# Nanobody variants against a flagellar rod protein

The target is the flagellar basal body rod protein N-terminal domain-containing protein from Alphaproteobacteria.

Target sequence: MFNDIKILQNMSALASHAEKRHALIAENIANADTPGFKAKDLQPFSEIYKKAAQNGQKIGALEAKVQLMEAGDIASPNGNTVSLEQQTMLAAQTKGEHEMALAVYRKTLEMMKMAIGKNI

Starting nanobody: QVQLVESGGGMVQPGGSLRLSCAASGFTFSDYIMSWVRRAPGKGPEWVSDIDPFGRYIYYADSVKGRFTISRDNAKNTLYLQMNSLKPEDTALYYCVKWETYGDEPELSWGQGTQVTVSS

This is the structural model for those sequences.
């Protein structure tokens, strides 16, 4: 019960991060045939969480940076680094993270409103 | 010294619109879940809407879905409730509520409320 508020903030931040990451993945997919396009990703949420904890900052004070994906040896004659198979898998993973974070956020919020409403 | 000052209430005919505002001070507004709660005459409090710190994850009571829109402007430290298609049952004192998401105990901070009266 006492950690429920921290759960709300962390899940809201994770859901927001996943939503932003999903938008970058959608951009990569839309540019899978664009000559010279370099796939992008969002700074991992775990790095942002760790940095906020180390600095004594709230998780919402930090913005994730957009960065280029490690392409490895993906070869395309036109210089494009997008792997549709990889991006599709990441889209599904990111959607799952978003849905899980939102489900926990909503359930925790509902439970707290019921507890607080009974004592108003 | 947390302060929440609601405004924008008044008398309006059924079908009308009002926009409530809540000016927040004394805390970092962008870090907190905010809510609108209303108290109709002779009834207990009802949770109207909630909005996460990022302005992306929003809840509405079934009685107001499709008619009310919560929003926030973190640059102006202001919470809003756009109320359209107002009904007599929306008559209530509307409170801006701040959720404490850090600390040892969960608590709410309440404004003084702004009266909304819907009648012909």
């Amino acid at each position: 019960m006492f950690n429920d508020i921290k759960i709300l903030q962390n899940m809201s931040a994770l859901a927001s991060h996943a939503e932003k990451r999903h938008a970058l993945i959608a951009e990569n997919i839309a540019n899978a045939d664009t000559p010279g396009f370099k796939a992008k990703d969002l700074q991992p949420f775990s790095e942002i969480y760790k940095k906020a904890a180390q600095n004594g900052q709230k998780i919402g004070a930090l913005e994730a940076k957009v960065q280029l994906m490690e392409a490895g040896d993906i070869a395309s004659p036109n210089g494009n680094t997008v792997s549709l198979e990889q991006q599709t898998m990441l889209a599904a993973q990111t959607k799952g993270e978003h849905e899980m974070a939102l489900a926990v956020y909503r359930k925790t919020l509902e439970m707290m409103k019921m507890a607080i409403g009974k004592n108003i | 010294q947390v302060q929440l000052v609601e405004s924008g209430g008044g008398m309006v005919q059924p079908g009308g619109s009002l926009r409530l505002s809540c000016a927040a001070s004394g805390f970092t507004f962008s870090d907190y879940i905010m809510s609108w709660v209303r108290r109709a005459p002779g009834k207990g409090p009802e949770w109207v809407s909630d909005i996460d710190p990022f302005g992306r994850y929003i809840y509405y009571a079934d009685s107001v879905k499709g008619r009310f829109t919560i929003s926030r402007d973190n640059a102006k430290n202001t919470l809003y409730l756009q109320m359209n298609s107002l009904k007599p049952e929306d008559t209530a004192l509307y409170y801006c509520v701040k959720w404490e998401t850090y600390g040892d105990e969960p608590e709410l901070s309440w404004g003084q409320g702004t009266q909304v009266t819907v009648s012909s």

Nothing here is measured; all structures and effects on binding are computed predictions.

## D50L+E100V

Problem: Does predicted binding go down after D50L+E100V?

Solution: Yes, sharply. In the starting nanobody, CDR2's Asp50 lies against target Leu109 and forms a salt bridge with target Lys113, while CDR3's Glu100 only grazes target Ile5. The variant cannot be placed reliably. Losing the charge pair is a plausible cause, though neither mutation is isolated.

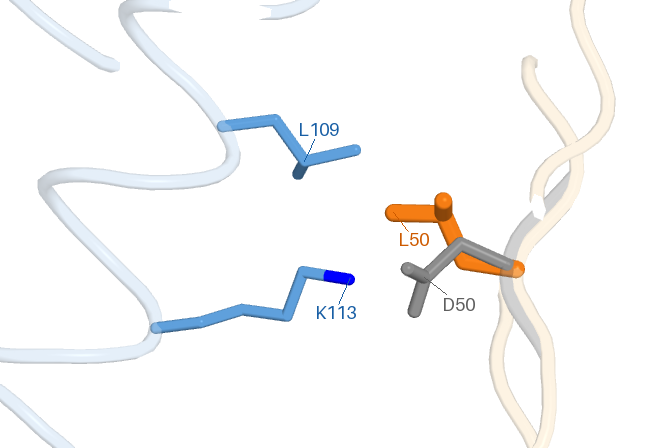
D50L overlaid on the earlier pose, with the old side chain gray, the new one orange, and target Leu109 and Lys113 blue. Throughout, dashed lines are the polar contacts of just the one model drawn; the discussion ignores those that don't recur across predictions.

## D50W

Problem: Is any binding penalty expected from D50W?

Solution: Yes, a penalty is predicted, and the binding position becomes uncertain. This lone mutation suggests that bulky, neutral tryptophan is a poor substitute for a small acid facing target Lys113.

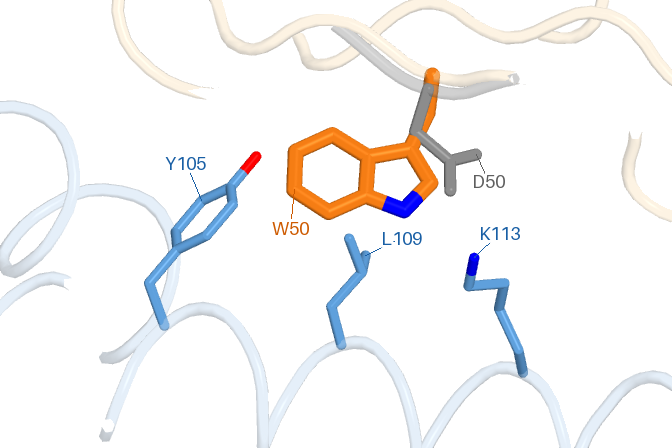
D50W overlaid on the earlier pose, beside target Tyr105, Leu109 and Lys113.

## D31Q+T101W

Problem: Is D31Q+T101W worth pursuing for binding?

Solution: Not for predicted binding, which is about unchanged. CDR1's Asp31 gives up its salt bridge to target Lys58, and CDR3's Thr101 its packing on target Ile5 and hydrogen bond to target Gln9. Both replacements make only glancing contact, so the original interactions may be dispensable.

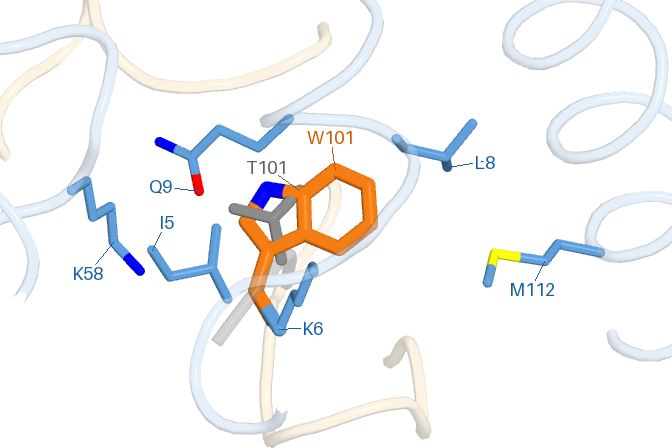
T101W with target Ile5, Lys6, Gln9 and Lys58.

## L108F

Problem: Is predicted binding gained or reduced with L108F?

Solution: Reduced. CDR3's Leu108 rests on target Ile116, whereas the variant has no dependable placement. A larger, rigid ring may fit this aliphatic contact poorly.

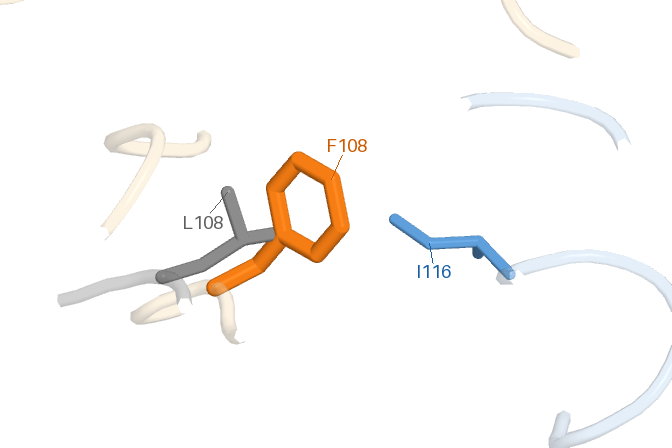
L108F beside target Ile116.

## Y32D+D50E

Problem: Does modelled binding fall after Y32D+D50E?

Solution: Yes, steeply, and the complex is uncertain. CDR1's Tyr32 had offered a hydrogen bond to target Lys58. Binder Glu50 keeps its charge but may be too long to pair well with target Lys113. Either mutation could be responsible.

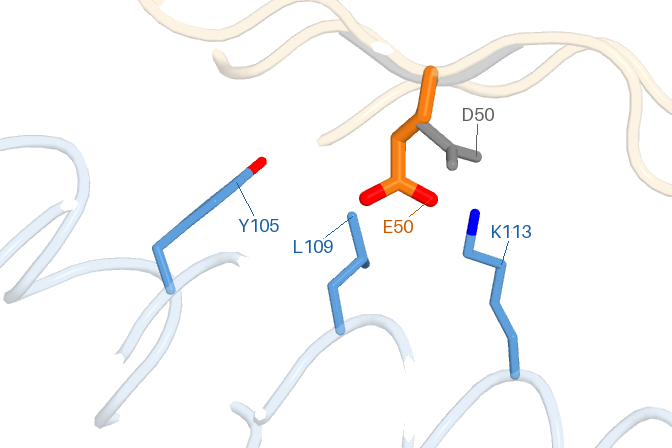
D50E overlaid on the earlier pose, near target Tyr105, Leu109 and Lys113.

## I33M+L108R

Problem: Does I33M+L108R carry a predicted binding penalty?

Solution: It does, and no trustworthy arrangement emerges. Binder Ile33 normally meets target Leu8 and Tyr105, and binder Leu108 meets target Ile116. Flexible methionine or charged arginine could disturb these hydrophobic contacts.

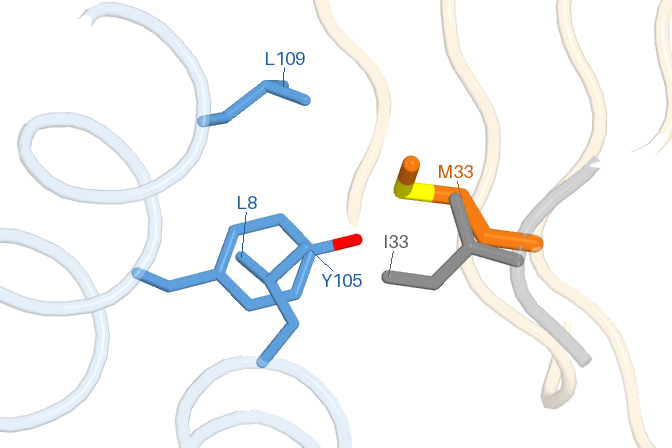
I33M with target Leu8, Tyr105 and Leu109.

## D50L+P106S

Problem: Does D50L+P106S merit pursuit for binding?

Solution: No, it is predicted to bind far worse, without a settled position. It removes both the acid facing target Lys113 and the CDR3 proline against target Ile5. The earlier Asp50 variants point toward the acid, although serine may contribute.

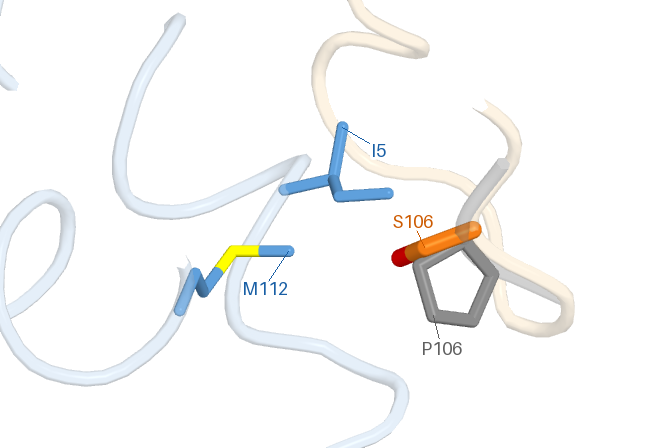
P106S overlaid on the earlier pose, near target Ile5 and Met112.

## F54P+Y59H

Problem: Does F54P+Y59H raise or lower predicted binding?

Solution: Neither; it is about level, and the starting nanobody remains the current lead. CDR2's Phe54 covers target Ser12, Ala13 and Ser16, whereas proline only brushes the serines. Binder position 59 skims target Lys113 either way. New packing of binder Pro106 on target Met112 may offset the losses.

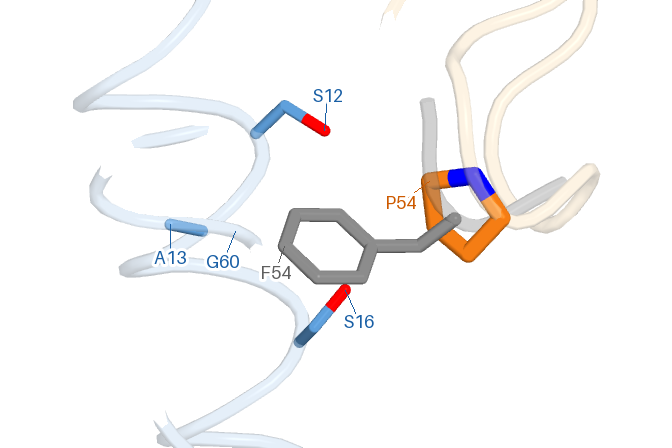
F54P with target Ser12, Ala13, Ser16 and Gly60.

## Y57I

Problem: Does predicted binding drop after Y57I?

Solution: No, it rises greatly, and this variant becomes the current lead. CDR2's Tyr57 hydrogen-bonds to target His98 and the backbone of target Ala15 and Ser16, while touching target Ala15 and Leu102. Isoleucine gives up those bonds and nestles against target Leu102 and Tyr105. A compact hydrophobe apparently suits this patch better than a long ring whose hydroxyl must be accommodated.

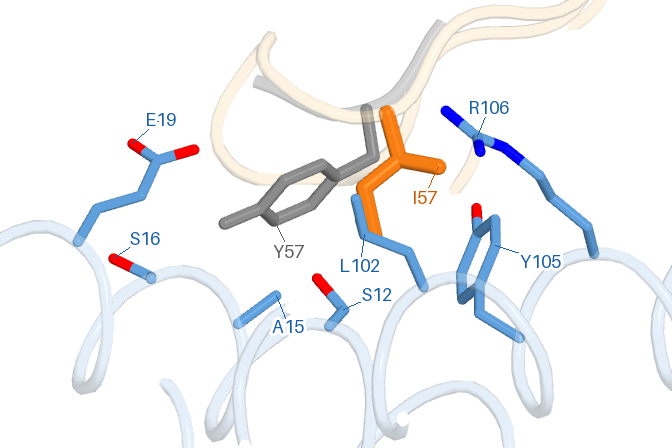
Y57I among target Ala15, Ser16, Leu102 and Tyr105.

## F54Q+E105M

Problem: Is there a modelled binding cost to F54Q+E105M?

Solution: Yes, there is. Binder Gln54 keeps only a faint contact with target Ser12, and binder Met105 loses glutamate's contact with target Phe2. The nanobody shifts, gaining some contacts but separating its Ile33 and Asp52 from target Tyr105. Since the F54P variant holds level, loss of the ring alone is an incomplete explanation.

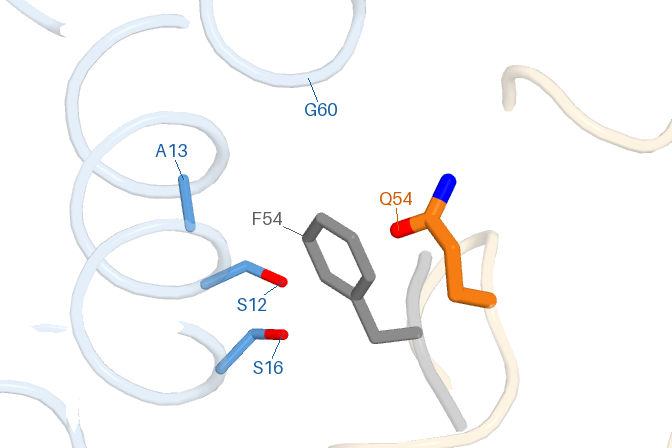
F54Q with target Ser12, Ala13, Ser16 and Gly60.

## R56V+E100G

Problem: Is R56V+E100G worth taking further for binding?

Solution: Yes, it is predicted to bind better, and both mutations join Y57I in the current lead. CDR2's Arg56 forms a salt bridge with target Glu19; valine instead lies along target Ala15, Ser16 and Glu19, and binder Ile57 now reaches target Ala15. Binder position 100 only grazes target Ile5 before and after. Closer packing may outweigh the salt bridge, or glycine may relax CDR3.

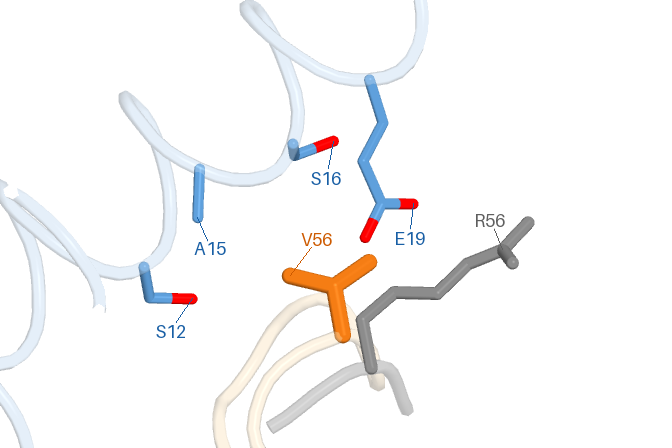
R56V with target Ala15, Ser16 and Glu19.

## D52N+P53L

Problem: Is computed binding gained or reduced with D52N+P53L?

Solution: Greatly reduced, with no reliable placement. In the current lead, CDR2's Asp52 hydrogen-bonds to target Ser12 and leans on target Tyr105, while binder Pro53 touches the same serine. Asparagine changes the hydrogen bonding, and leucine adds bulk and frees the backbone; either could unsettle the loop.

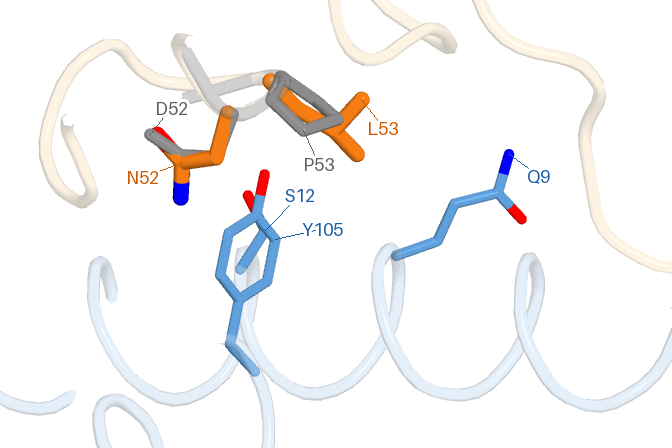
D52N+P53L overlaid on the earlier pose, near target Gln9, Ser12 and Tyr105.

## D50L+P106L

Problem: Does predicted binding decline after D50L+P106L?

Solution: Yes, severely, and the binding geometry is unresolved. Binder Pro106, now against target Ile116, is replaced along with the acid that pairs with target Lys113. The missing salt bridge is again the likelier cause.

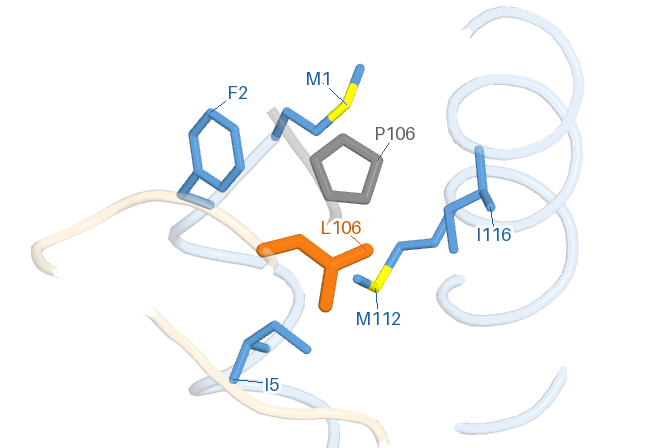
P106L with target Ile5, Met112 and Ile116.

## P106M

Problem: Any predicted binding penalty from P106M?

Solution: None, and no clear bonus, so the current lead keeps proline. Binder Met106 retains the contact with target Ile116 and adds target Met112. Proline thus seems replaceable, and extra contact need not bring a gain.

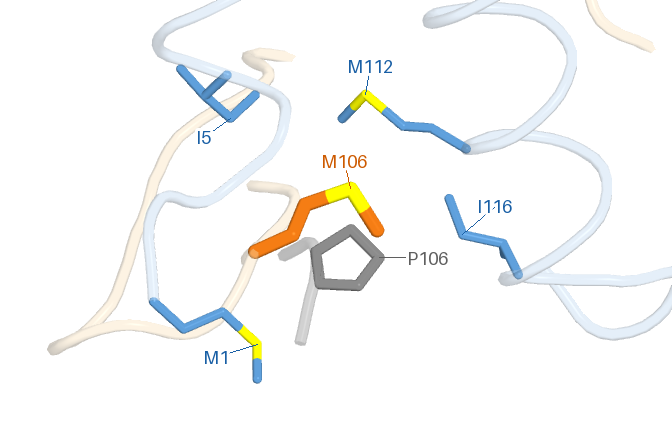
P106M with target Ile5, Met112 and Ile116.

## D52P+P53V

Problem: Is D52P+P53V worth pursuing for binding?

Solution: No, predicted binding is far worse. Binder Pro52 loses the hydrogen bond to target Ser12, and binder Val53 only skims target Gln9. Binder Phe54 also leaves target Ser12, and binder Ile33 leaves target Tyr105. The original Asp-Pro pair probably helps position its neighbors.

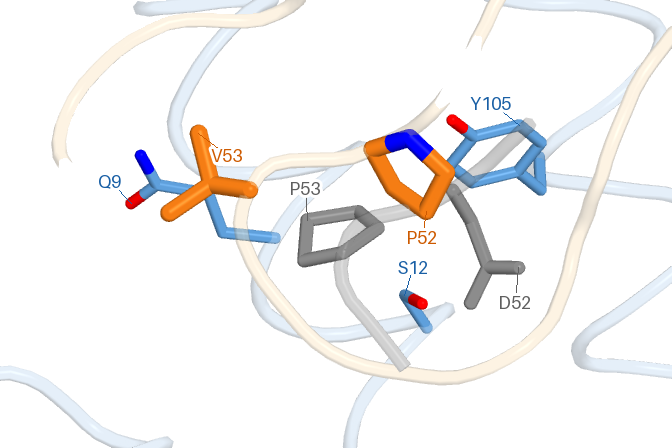
D52P+P53V with target Gln9, Ser12 and Tyr105.

## I33P+E107S

Problem: Does I33P+E107S strengthen or weaken predicted binding?

Solution: It strengthens it, and both mutations enter the current lead. CDR1's Pro33 keeps contact with target Leu8 but releases target Tyr105. CDR3's Ser107 brushes target Ile116, where glutamate has no lasting contact. Binder Tyr32 gains target Ile5, and binder Tyr59 gains target Tyr105 and Arg106, so the benefit may be indirect and could come from either mutation.

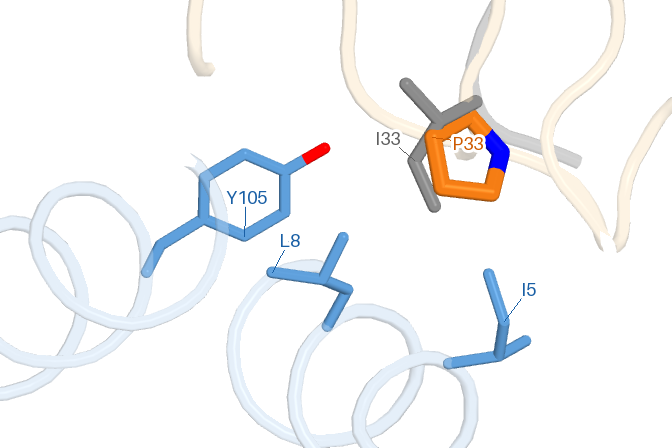
I33P with target Ile5, Leu8 and Tyr105.

## I57F+T101Y

Problem: Does modelled binding go down after I57F+T101Y?

Solution: Yes, so neither mutation is kept. Binder Phe57 adds target Ala101 to isoleucine's contacts, and binder Tyr101 settles on target Asn3, Asp4 and Ile5, a stretch threonine hardly reaches. Binder Tyr59, however, loses target Leu109. The contacts do not clearly explain the decline, though a poorer fit for rings at position 57 would agree with Y57I.

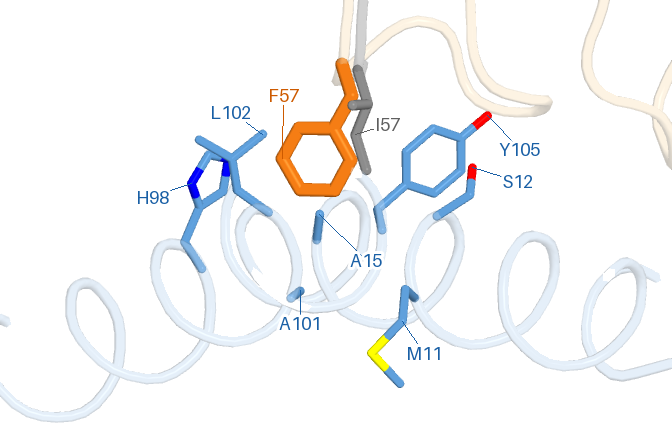
I57F among target Ala15, Ala101, Leu102 and Tyr105.

## What this target wants

The best design overall carries I33P+R56V+Y57I+E100G+E107S. It is predicted to bind far better than the start, with a confidently modelled interface.

Final sequence: QVQLVESGGGMVQPGGSLRLSCAASGFTFSDYPMSWVRRAPGKGPEWVSDIDPFGVIIYYADSVKGRFTISRDNAKNTLYLQMNSLKPEDTALYYCVKWGTYGDEPSLSWGQGTQVTVSS

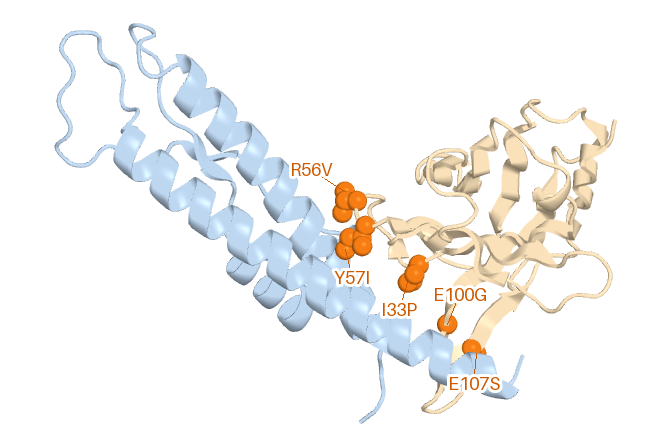
The final complex, with the target pale blue, the binder pale orange and side chains that differ from the start as orange spheres.

The predictions favor a CDR2 that combines precise polar contacts with compact hydrophobes. Binder Asp50 pairs with target Lys113, and binder Asp52 and Pro53 hold target Ser12. Binder Ile57, the only mutation shown to help by itself, fits against target Ala15, Leu102 and Tyr105. Beside it, binder Val56 is favored together with Gly100, while binder Pro33 is favored together with Ser107.

In CDR3, the predictions favor keeping Leu108 against target Ile116. Binder Trp99 spans target Leu109, Met112, Lys113 and Ile116, although no variant tests it, and binder position 106 accepts proline or methionine.

They argue against replacing binder Asp50, changing its Asp52-Pro53 pair, or placing aromatic rings at its positions 57 and 108. On this helical surface, fit appears to matter more than added bulk.